Biochemist: The target is a cystatin domain-containing protein from Turnera subulata, and the binder is a 75-residue minibinder.

Target sequence: MLLVTIEAGGWAPIKDVEDLHVREVAQYAVSEHGRLKHLQLKLDKVVEGETQKDSGITYRLVLTVEEKGADTKDYTVVVVEENAKLHLKYFKKMT

Starting binder sequence: NNYETQIVKSKAGKYYIFVYDLKDSSYGYWGAYEIKDDNGKLSATYKSYNYEYLKDAKFKLEKKDGEYSAEVISV

Co-folded model of the target and the binder:
Amino acid sequence: MLLVTIEAGGWAPIKDVEDLHVREVAQYAVSEHGRLKHLQLKLDKVVEGETQKDSGITYRLVLTVEEKGADTKDYTVVVVEENAKLHLKYFKKMT
Amino acid sequence: NNYETQIVKSKAGKYYIFVYDLKDSSYGYWGAYEIKDDNGKLSATYKSYNYEYLKDAKFKLEKKDGEYSAEVISV
């Protein structure tokens, strides 16, 4: 059997989704989206996630988020971390 | 006061306080602190990126039945 392992640029699973930095990235995403859309969103938890590393770190996370007056919902978010700054790239409710 | 707290335990066994300043009824202002437990002597160390005014928060910290709780006393 001959396998070629492609390294770098791939997605790696996050081992501890309750890690402080991972949770901070998720909190940034929820807070930023809530601010931009004028929604009252409370982060519940990070369900799972992956990172992709190159010049910075891209996080792709599945979150549970509480909307005011409603049950929690699942969201997919993408955040890019470069030079200790976070940038929200994607925030979409899962259906 | 207008602060809400949430205790988070990592898989590595570390405990964090997330503090939310609800000053405009949103969760958009927050800080994170690591709980240190030195033989029952509890303290919190500011660990977050943003909202530097929250780094001065003071807490009433308790441990009951293996669970931590935190109440913001002042900021």

Where do they meet?

Structural biologist: On a target helix running through Leu20, Arg23, Glu24, Gln27 and Ser31, flanked by a loop carrying Asp16 and Glu18 and a strand carrying Lys42. The binder lays its strands and loops against this surface. All structures and binding effects here are computed, not measured. Each design edits the parent, meaning the best binder so far.

Biochemist: What does p.Ser10Arg do?

Structural biologist: Ser10, on the binder's first strand, rests against target Glu18. The modelled interaction gets much weaker, and no reliable pose emerges. Arginine might seem a natural partner for glutamate, but perhaps it is too bulky here.

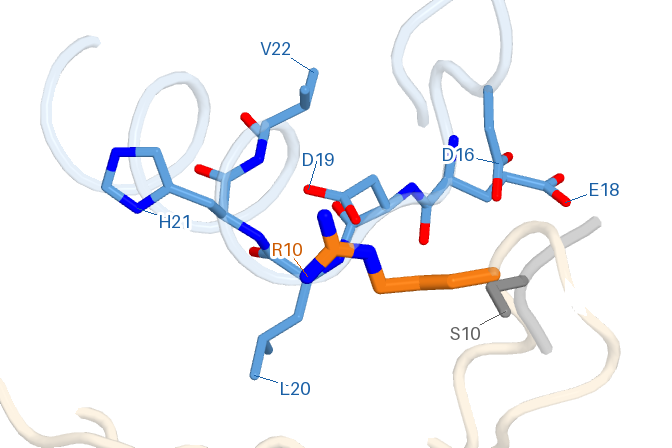
The p.Ser10Arg edit near target Asp16, Glu18 and Leu20, with the old side chain gray, the new one orange and target residues blue. Only one of the repeated predictions is pictured each time, with dashes for its possible hydrogen bonds; some don't hold up in repeat predictions, and the text doesn't count them.

Biochemist: And next door, p.Lys9Tyr?

Structural biologist: Binder Lys9 only grazes target Glu18. With tyrosine, the modelled interaction weakens. The new residue makes the same marginal contact, so the contacts don't explain the loss.

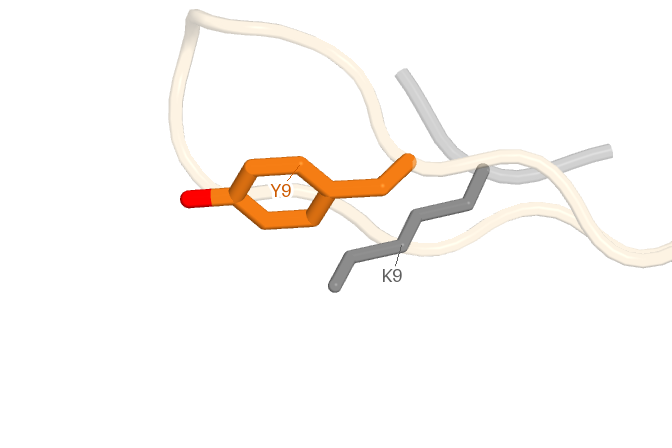
The binder's p.Lys9Tyr edit.

Biochemist: How does p.Phe18Glu fare?

Structural biologist: Phe18, on the binder's second strand, lies against target Leu20 and Arg23. This design has a weaker modelled interaction and cannot be placed with confidence. Glutamate could in principle pair with arginine, but it probably cannot replace a ring covering nonpolar surface.

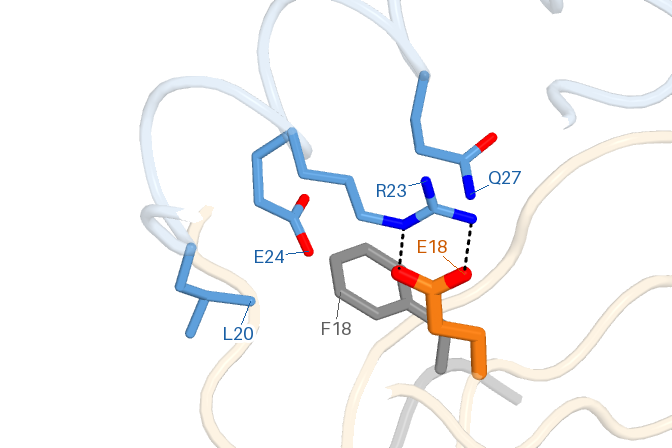
The p.Phe18Glu edit beside target Leu20, Arg23, Glu24 and Gln27.

Biochemist: What about p.Ser10Asp together with p.Trp30Phe?

Structural biologist: Binder Ser10 touches target Glu18, while Trp30, on the binder's third strand, meets target Glu24 and Gln27. The pair greatly weakens the modelled interaction, leaving no dependable pose. Repulsion between acids or the smaller ring could be responsible; the effects can't be separated.

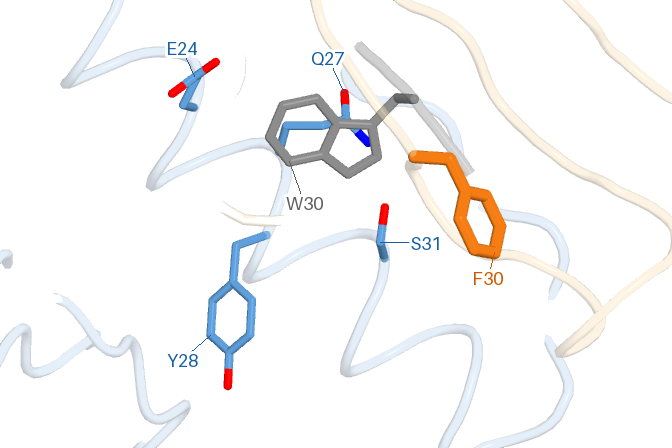
The p.Trp30Phe edit with target Glu24, Gln27, Tyr28 and Ser31.

Biochemist: Suppose the edit is p.Phe18Trp?

Structural biologist: Again it replaces the ring against target Leu20 and Arg23. The modelled interaction gets stronger, and this design becomes the parent. Binder Trp18 contacts target Arg23, Glu24 and Gln27, although this position and binder Lys47 both lose contact with target Leu20. The larger ring likely covers more of the helix.

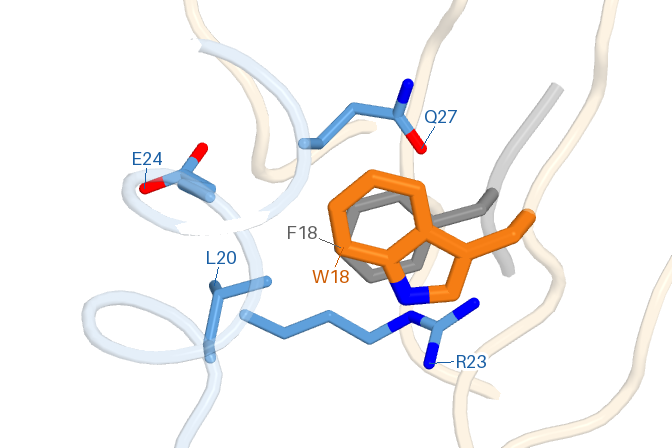
The p.Phe18Trp edit among target Leu20, Arg23, Glu24 and Gln27.

Biochemist: Then p.Trp18Gln, at the same position?

Structural biologist: The parent's tryptophan spans target Arg23, Glu24 and Gln27. Glutamine makes the modelled interaction far weaker, and the pose becomes uncertain. As with glutamate, a flexible polar side chain seems a poor substitute for a broad aromatic face.

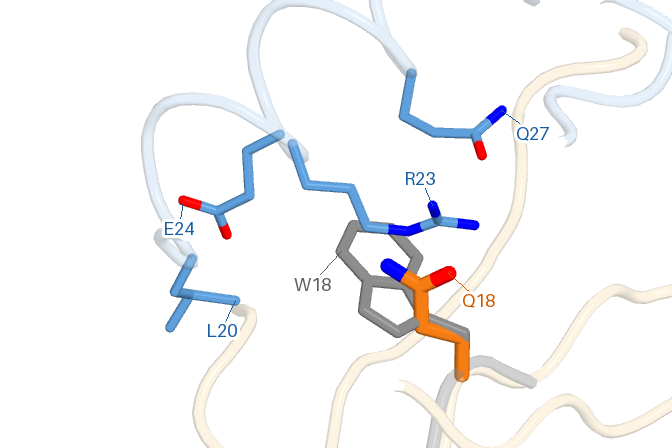
The p.Trp18Gln edit overlaid on the parent's pose, with target Leu20, Arg23, Glu24 and Gln27.

Biochemist: What happens with p.Glu4Arg?

Structural biologist: Glu4, on the binder's first strand, forms a salt bridge with target Lys42. The modelled interaction weakens sharply. There is no trustworthy pose to inspect, but reversing the charge presumably turns attraction into repulsion.

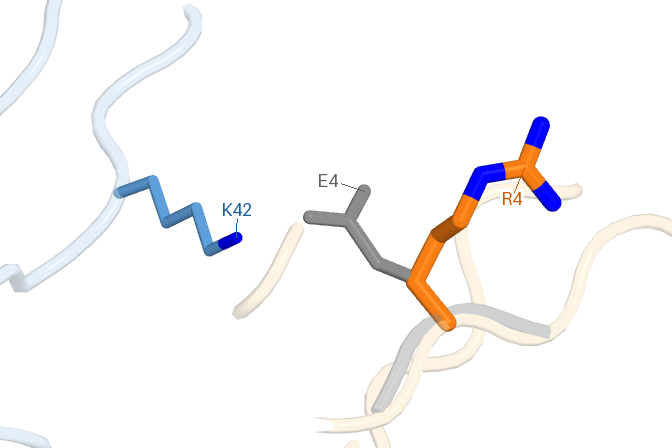
The p.Glu4Arg edit overlaid on the parent's pose, near target Lys42.

Biochemist: And p.Lys11Asn combined with p.Ser48Asp?

Structural biologist: Lys11, in a binder loop, leans on target Asp16 and shares a backbone hydrogen bond with it. Ser48, on the binder's fourth strand, just brushes target Glu24. The result is a much weaker modelled interaction, with no reliable placement. Both edits make the binder more negative near target acids, so either could contribute.

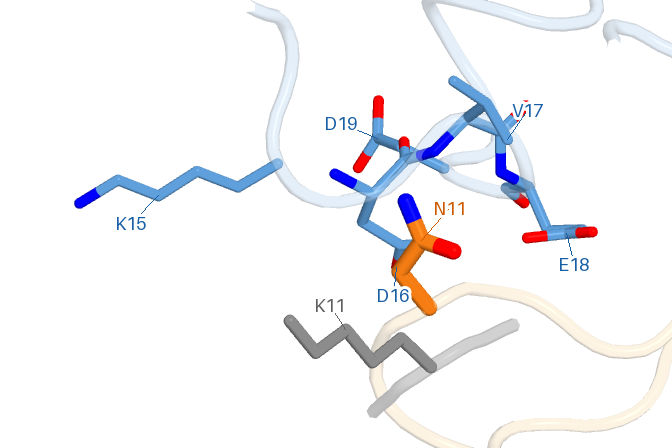
The p.Lys11Asn edit overlaid on the parent's pose, by target Lys15, Asp16 and Glu18.

Biochemist: What comes of p.Tyr27Gln?

Structural biologist: Binder loop residue Tyr27 lies against target Lys42 and has a backbone hydrogen bond to target Ser31. The modelled interaction gets weaker. The glutamine holds no lasting contact, though binder Trp18 gains target Leu20 and binder Ser25 rearranges its hold on target Gln40. Those shifts apparently don't make up for losing the ring along the lysine.

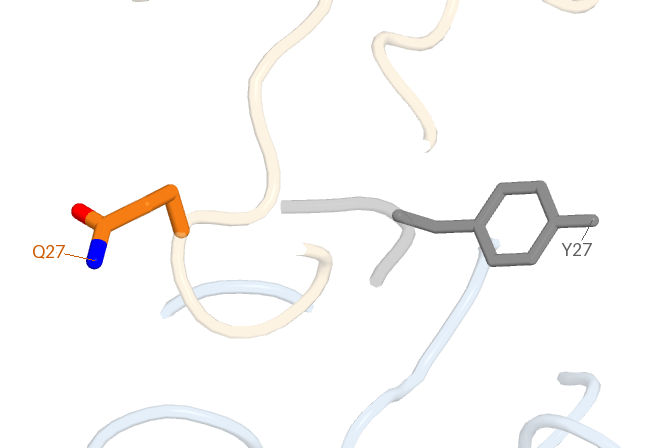
The p.Tyr27Gln edit, with the parent overlaid on the new pose.

Biochemist: How about p.Ala32Ile?

Structural biologist: Ala32, on the binder's third strand, scarcely reaches target Leu20. Here the modelled interaction weakens. Isoleucine does contact target Leu20 and Glu24, but binder Ser10 loses target Glu18. The added bulk may nudge the sheet out of position.

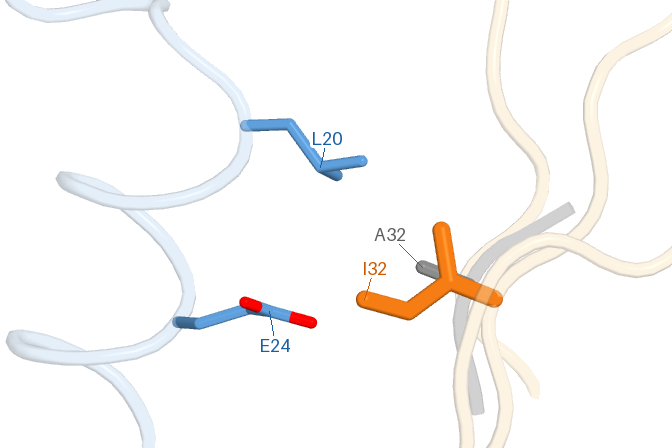
The p.Ala32Ile edit beside target Leu20 and Glu24.

Biochemist: What does p.Ser10Arg do now that the parent carries Trp18?

Structural biologist: The serine still sits against target Glu18. Once more the modelled interaction is far weaker and the pose unresolved, which supports the idea that arginine fits poorly here.

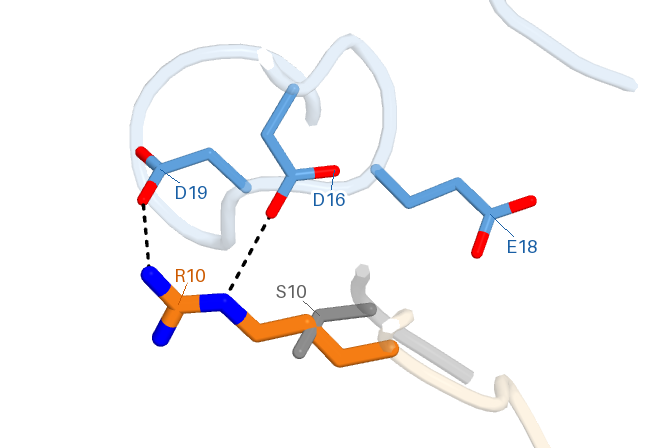
The p.Ser10Arg edit with target Asp16, Glu18 and Asp19.

Biochemist: And p.Asn39Asp?

Structural biologist: Asn39 is in a binder loop with no stable target contact. The modelled interaction strengthens, so the edit joins Trp18 in the parent. Asp39 makes no stable contact either. Elsewhere, binder Lys47 regains target Leu20, and binder Ser48 touches and hydrogen-bonds to target Glu24, which binder Trp30 releases. The effect looks indirect, and its cause is unclear.

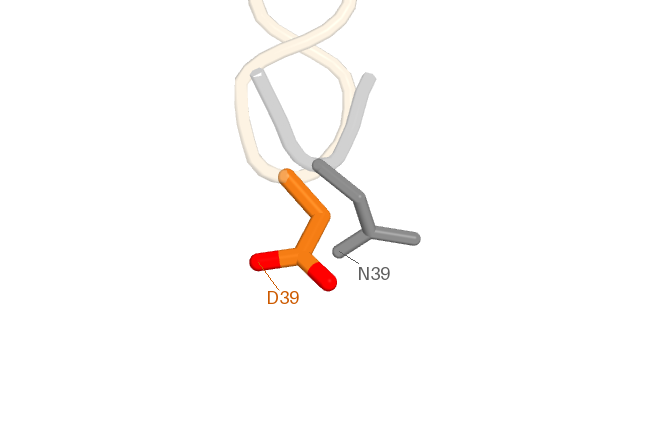
The binder's p.Asn39Asp edit.

Biochemist: What about p.Val8Glu with p.Tyr27Trp?

Structural biologist: Val8, on the binder's first strand, contacts target Glu18 and Arg23. Binder Tyr27 now touches target Leu41 and Lys42, keeping its backbone bond to target Ser31. The modelled interaction becomes much weaker. Binder Trp27 retains that bond and meets target Gln40 and Lys42, while binder Glu8 keeps only target Arg23. Binder Trp30 gains contacts, but binder Gln6 loses a hydrogen bond to target Asp44, and binder Lys11 those to target Lys15 and Asp16. The new acid may repel target Glu18, though neither edit is isolated.

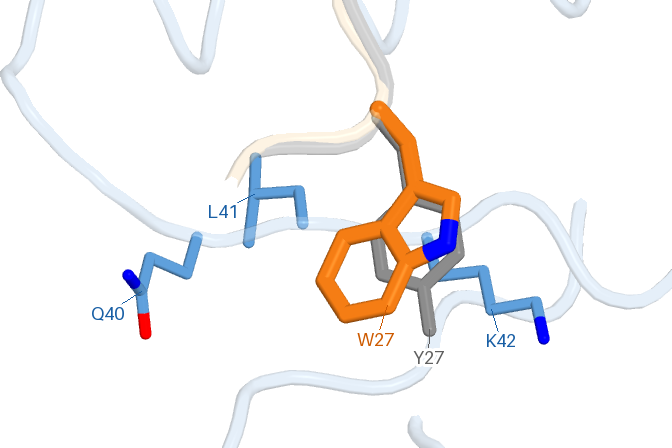
The p.Tyr27Trp edit beside target Gln40, Leu41 and Lys42.

Biochemist: How do p.Leu22Ile and p.Tyr33Phe fare together?

Structural biologist: Neither Leu22, in a binder loop, nor Tyr33, on its third strand, consistently touches the target. The modelled interaction gets weaker. Their replacements make no steady contact either, but binder Lys47 and Ser48 lose target Leu20 and Glu24, respectively. A subtle change within the binder may shift its fourth strand.

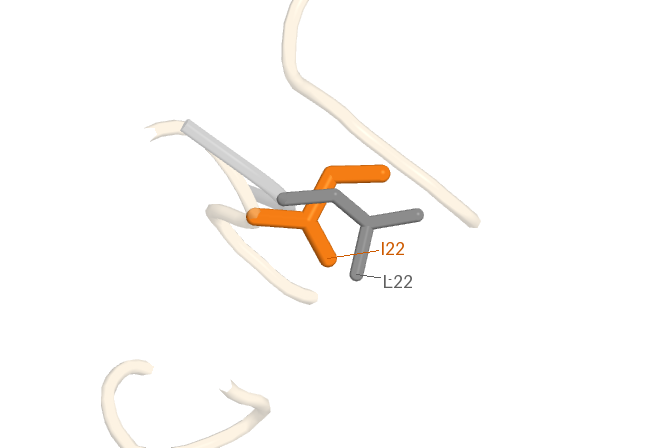
The binder's p.Leu22Ile edit.

Biochemist: And p.Glu4Gln plus p.Trp18Asn?

Structural biologist: Binder Glu4 pairs with target Lys42, and binder Trp18 covers target Arg23, Glu24 and Gln27. A far weaker modelled interaction follows, without a credible pose. Losing the charge and the ring plausibly both hurt, as the single edits at these positions suggest, but their shares are unknown.

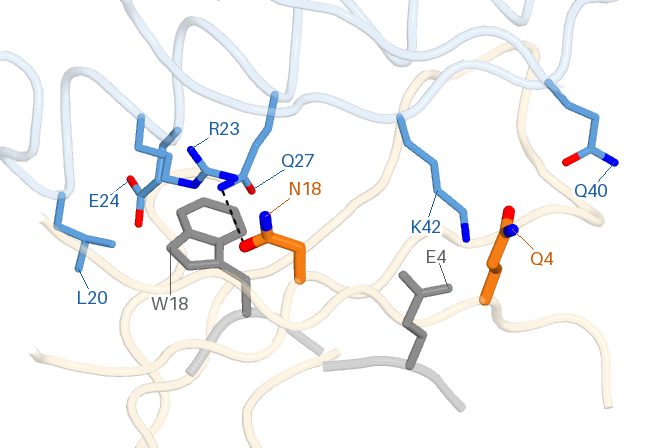
The p.Trp18Asn and p.Glu4Gln edits with target Arg23, Glu24, Gln27 and Lys42.

Biochemist: What does p.Gly31Ala change?

Structural biologist: Gly31, on the binder's third strand, has no persistent target contact. The modelled interaction stays about the same, and the parent is kept. Alanine doesn't engage the target either, though binder Ala12 gains a backbone hydrogen bond to target Asp16. The extra methyl seems tolerated.

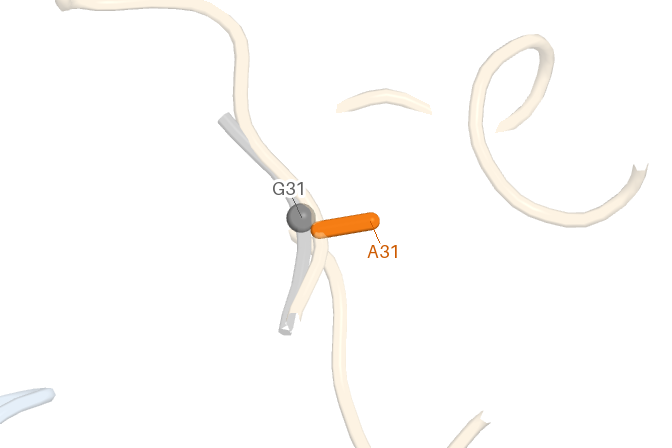
The binder's p.Gly31Ala edit.

Biochemist: What of p.Ser26Asp alongside p.Tyr27Arg?

Structural biologist: Binder Ser26 has no regular partner; its loop neighbor Tyr27 contacts target Ser31, Leu41 and Lys42. Together the edits weaken the modelled interaction. Both new residues make backbone hydrogen bonds to target Ser31, and the aspartate touches target Arg35. However, the arginine lies against target Lys42, and binder Ser48 sits less snugly on target Glu24. Repulsion between the positive charges is a plausible cause, though not isolated.

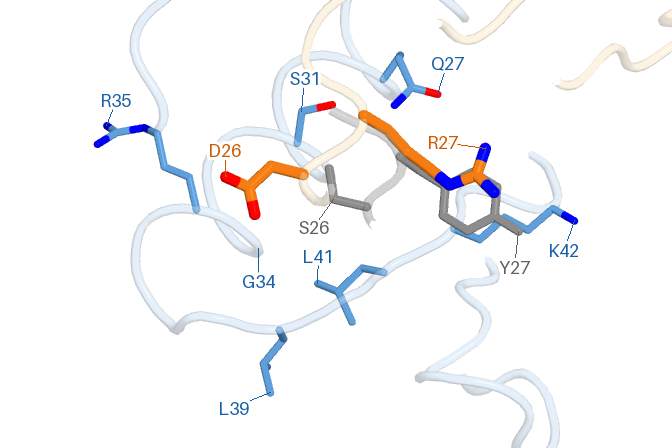
The p.Tyr27Arg and p.Ser26Asp edits near target Ser31, Arg35, Leu41 and Lys42.

Biochemist: And p.Lys11Tyr?

Structural biologist: In this parent, binder Lys11 hydrogen-bonds to the backbone of target Lys15, besides its packing and backbone bond with target Asp16. The modelled interaction comes out weaker. Tyrosine keeps only the Asp16 contacts. Binder Gln6 also loses its hydrogen bonds to target Arg23 and Asp44, and binder Val8 loses target Glu18. Lysine probably suits this acidic loop and helps seat the first strand.

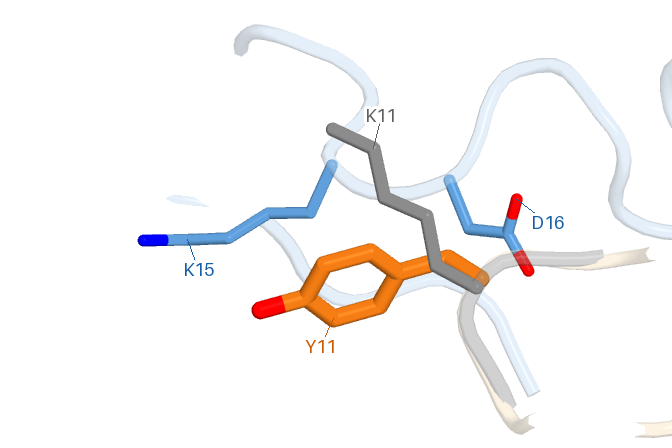
The p.Lys11Tyr edit beside target Lys15 and Asp16.

Biochemist: What happens with p.Tyr29Lys and p.Tyr49Phe?

Structural biologist: These tyrosines, on the binder's third and fourth strands, have no sustained target contact. The modelled interaction gets stronger, and both edits enter the parent. Neither new residue engages the target steadily. Binder Ala12 and Tyr27 gain backbone hydrogen bonds to target Asp16 and Gln27, respectively, and binder Trp30 regains target Glu24. Meanwhile binder Lys11 loses target Lys15, binder Lys47 loses target Leu20, and binder Ser48 keeps only its hydrogen bond to target Glu24. This trade doesn't clearly explain the gain, and neither edit can take sole credit.

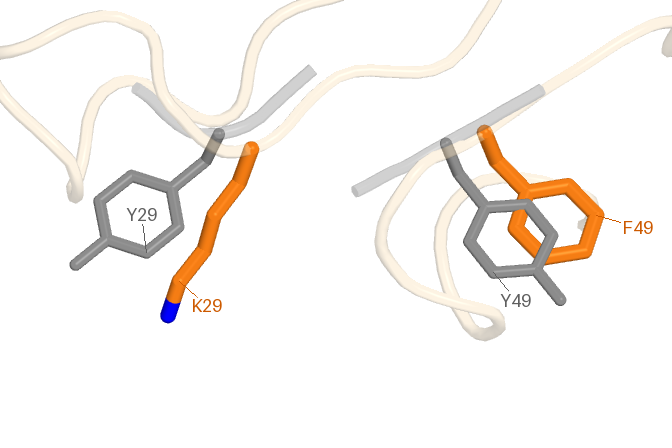
The binder's p.Tyr29Lys and p.Tyr49Phe edits.

Biochemist: Which design is best overall?

Structural biologist: The one carrying p.Phe18Trp, p.Tyr29Lys, p.Asn39Asp and p.Tyr49Phe. Its modelled interaction is much stronger than the starting binder's, and its interface is confidently predicted.

Its sequence: NNYETQIVKSKAGKYYIWVYDLKDSSYGKWGAYEIKDDDGKLSATYKSFNYEYLKDAKFKLEKKDGEYSAEVISV

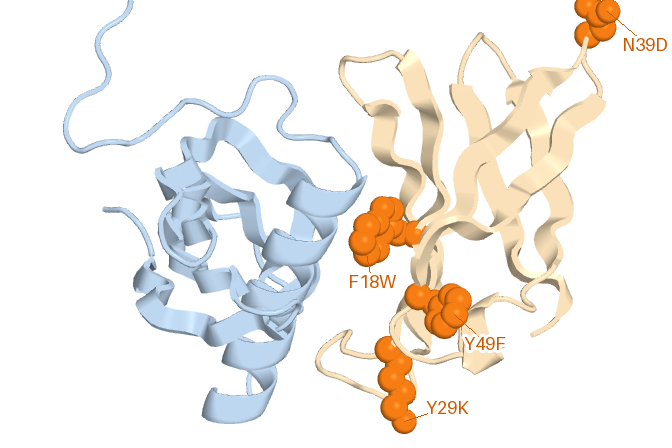
The whole final complex, with the target pale blue, the binder pale orange and side chains that differ from the start as orange spheres.

Biochemist: So what does this target want from a binder?

Structural biologist: The predictions favor an aromatic surface over the target helix from Leu20 to Gln27. Tryptophan is the best residue tried at binder position 18, accompanied by binder Tyr16, Tyr20 and Trp30. Hydrogen bonds accompany this packing: binder Gln6 to target Arg23 and Asp44, binder Tyr20 to target Arg23 and Gln27, and binder Ser48 to target Glu24.

At target Lys42, they favor an acid at binder position 4 and tyrosine at 27. By target Asp16 and Glu18, they favor keeping the binder's compact Val8 and Ser10 and its positive Lys11.

They disfavor smaller polar residues at binder position 18, arginine at 4 or 10, tyrosine at 9 or 11, isoleucine at 32 and, more tentatively, new acids facing the target's acids. Positions without direct contacts also deserve attention, since even conservative edits there can move predicted binding either way.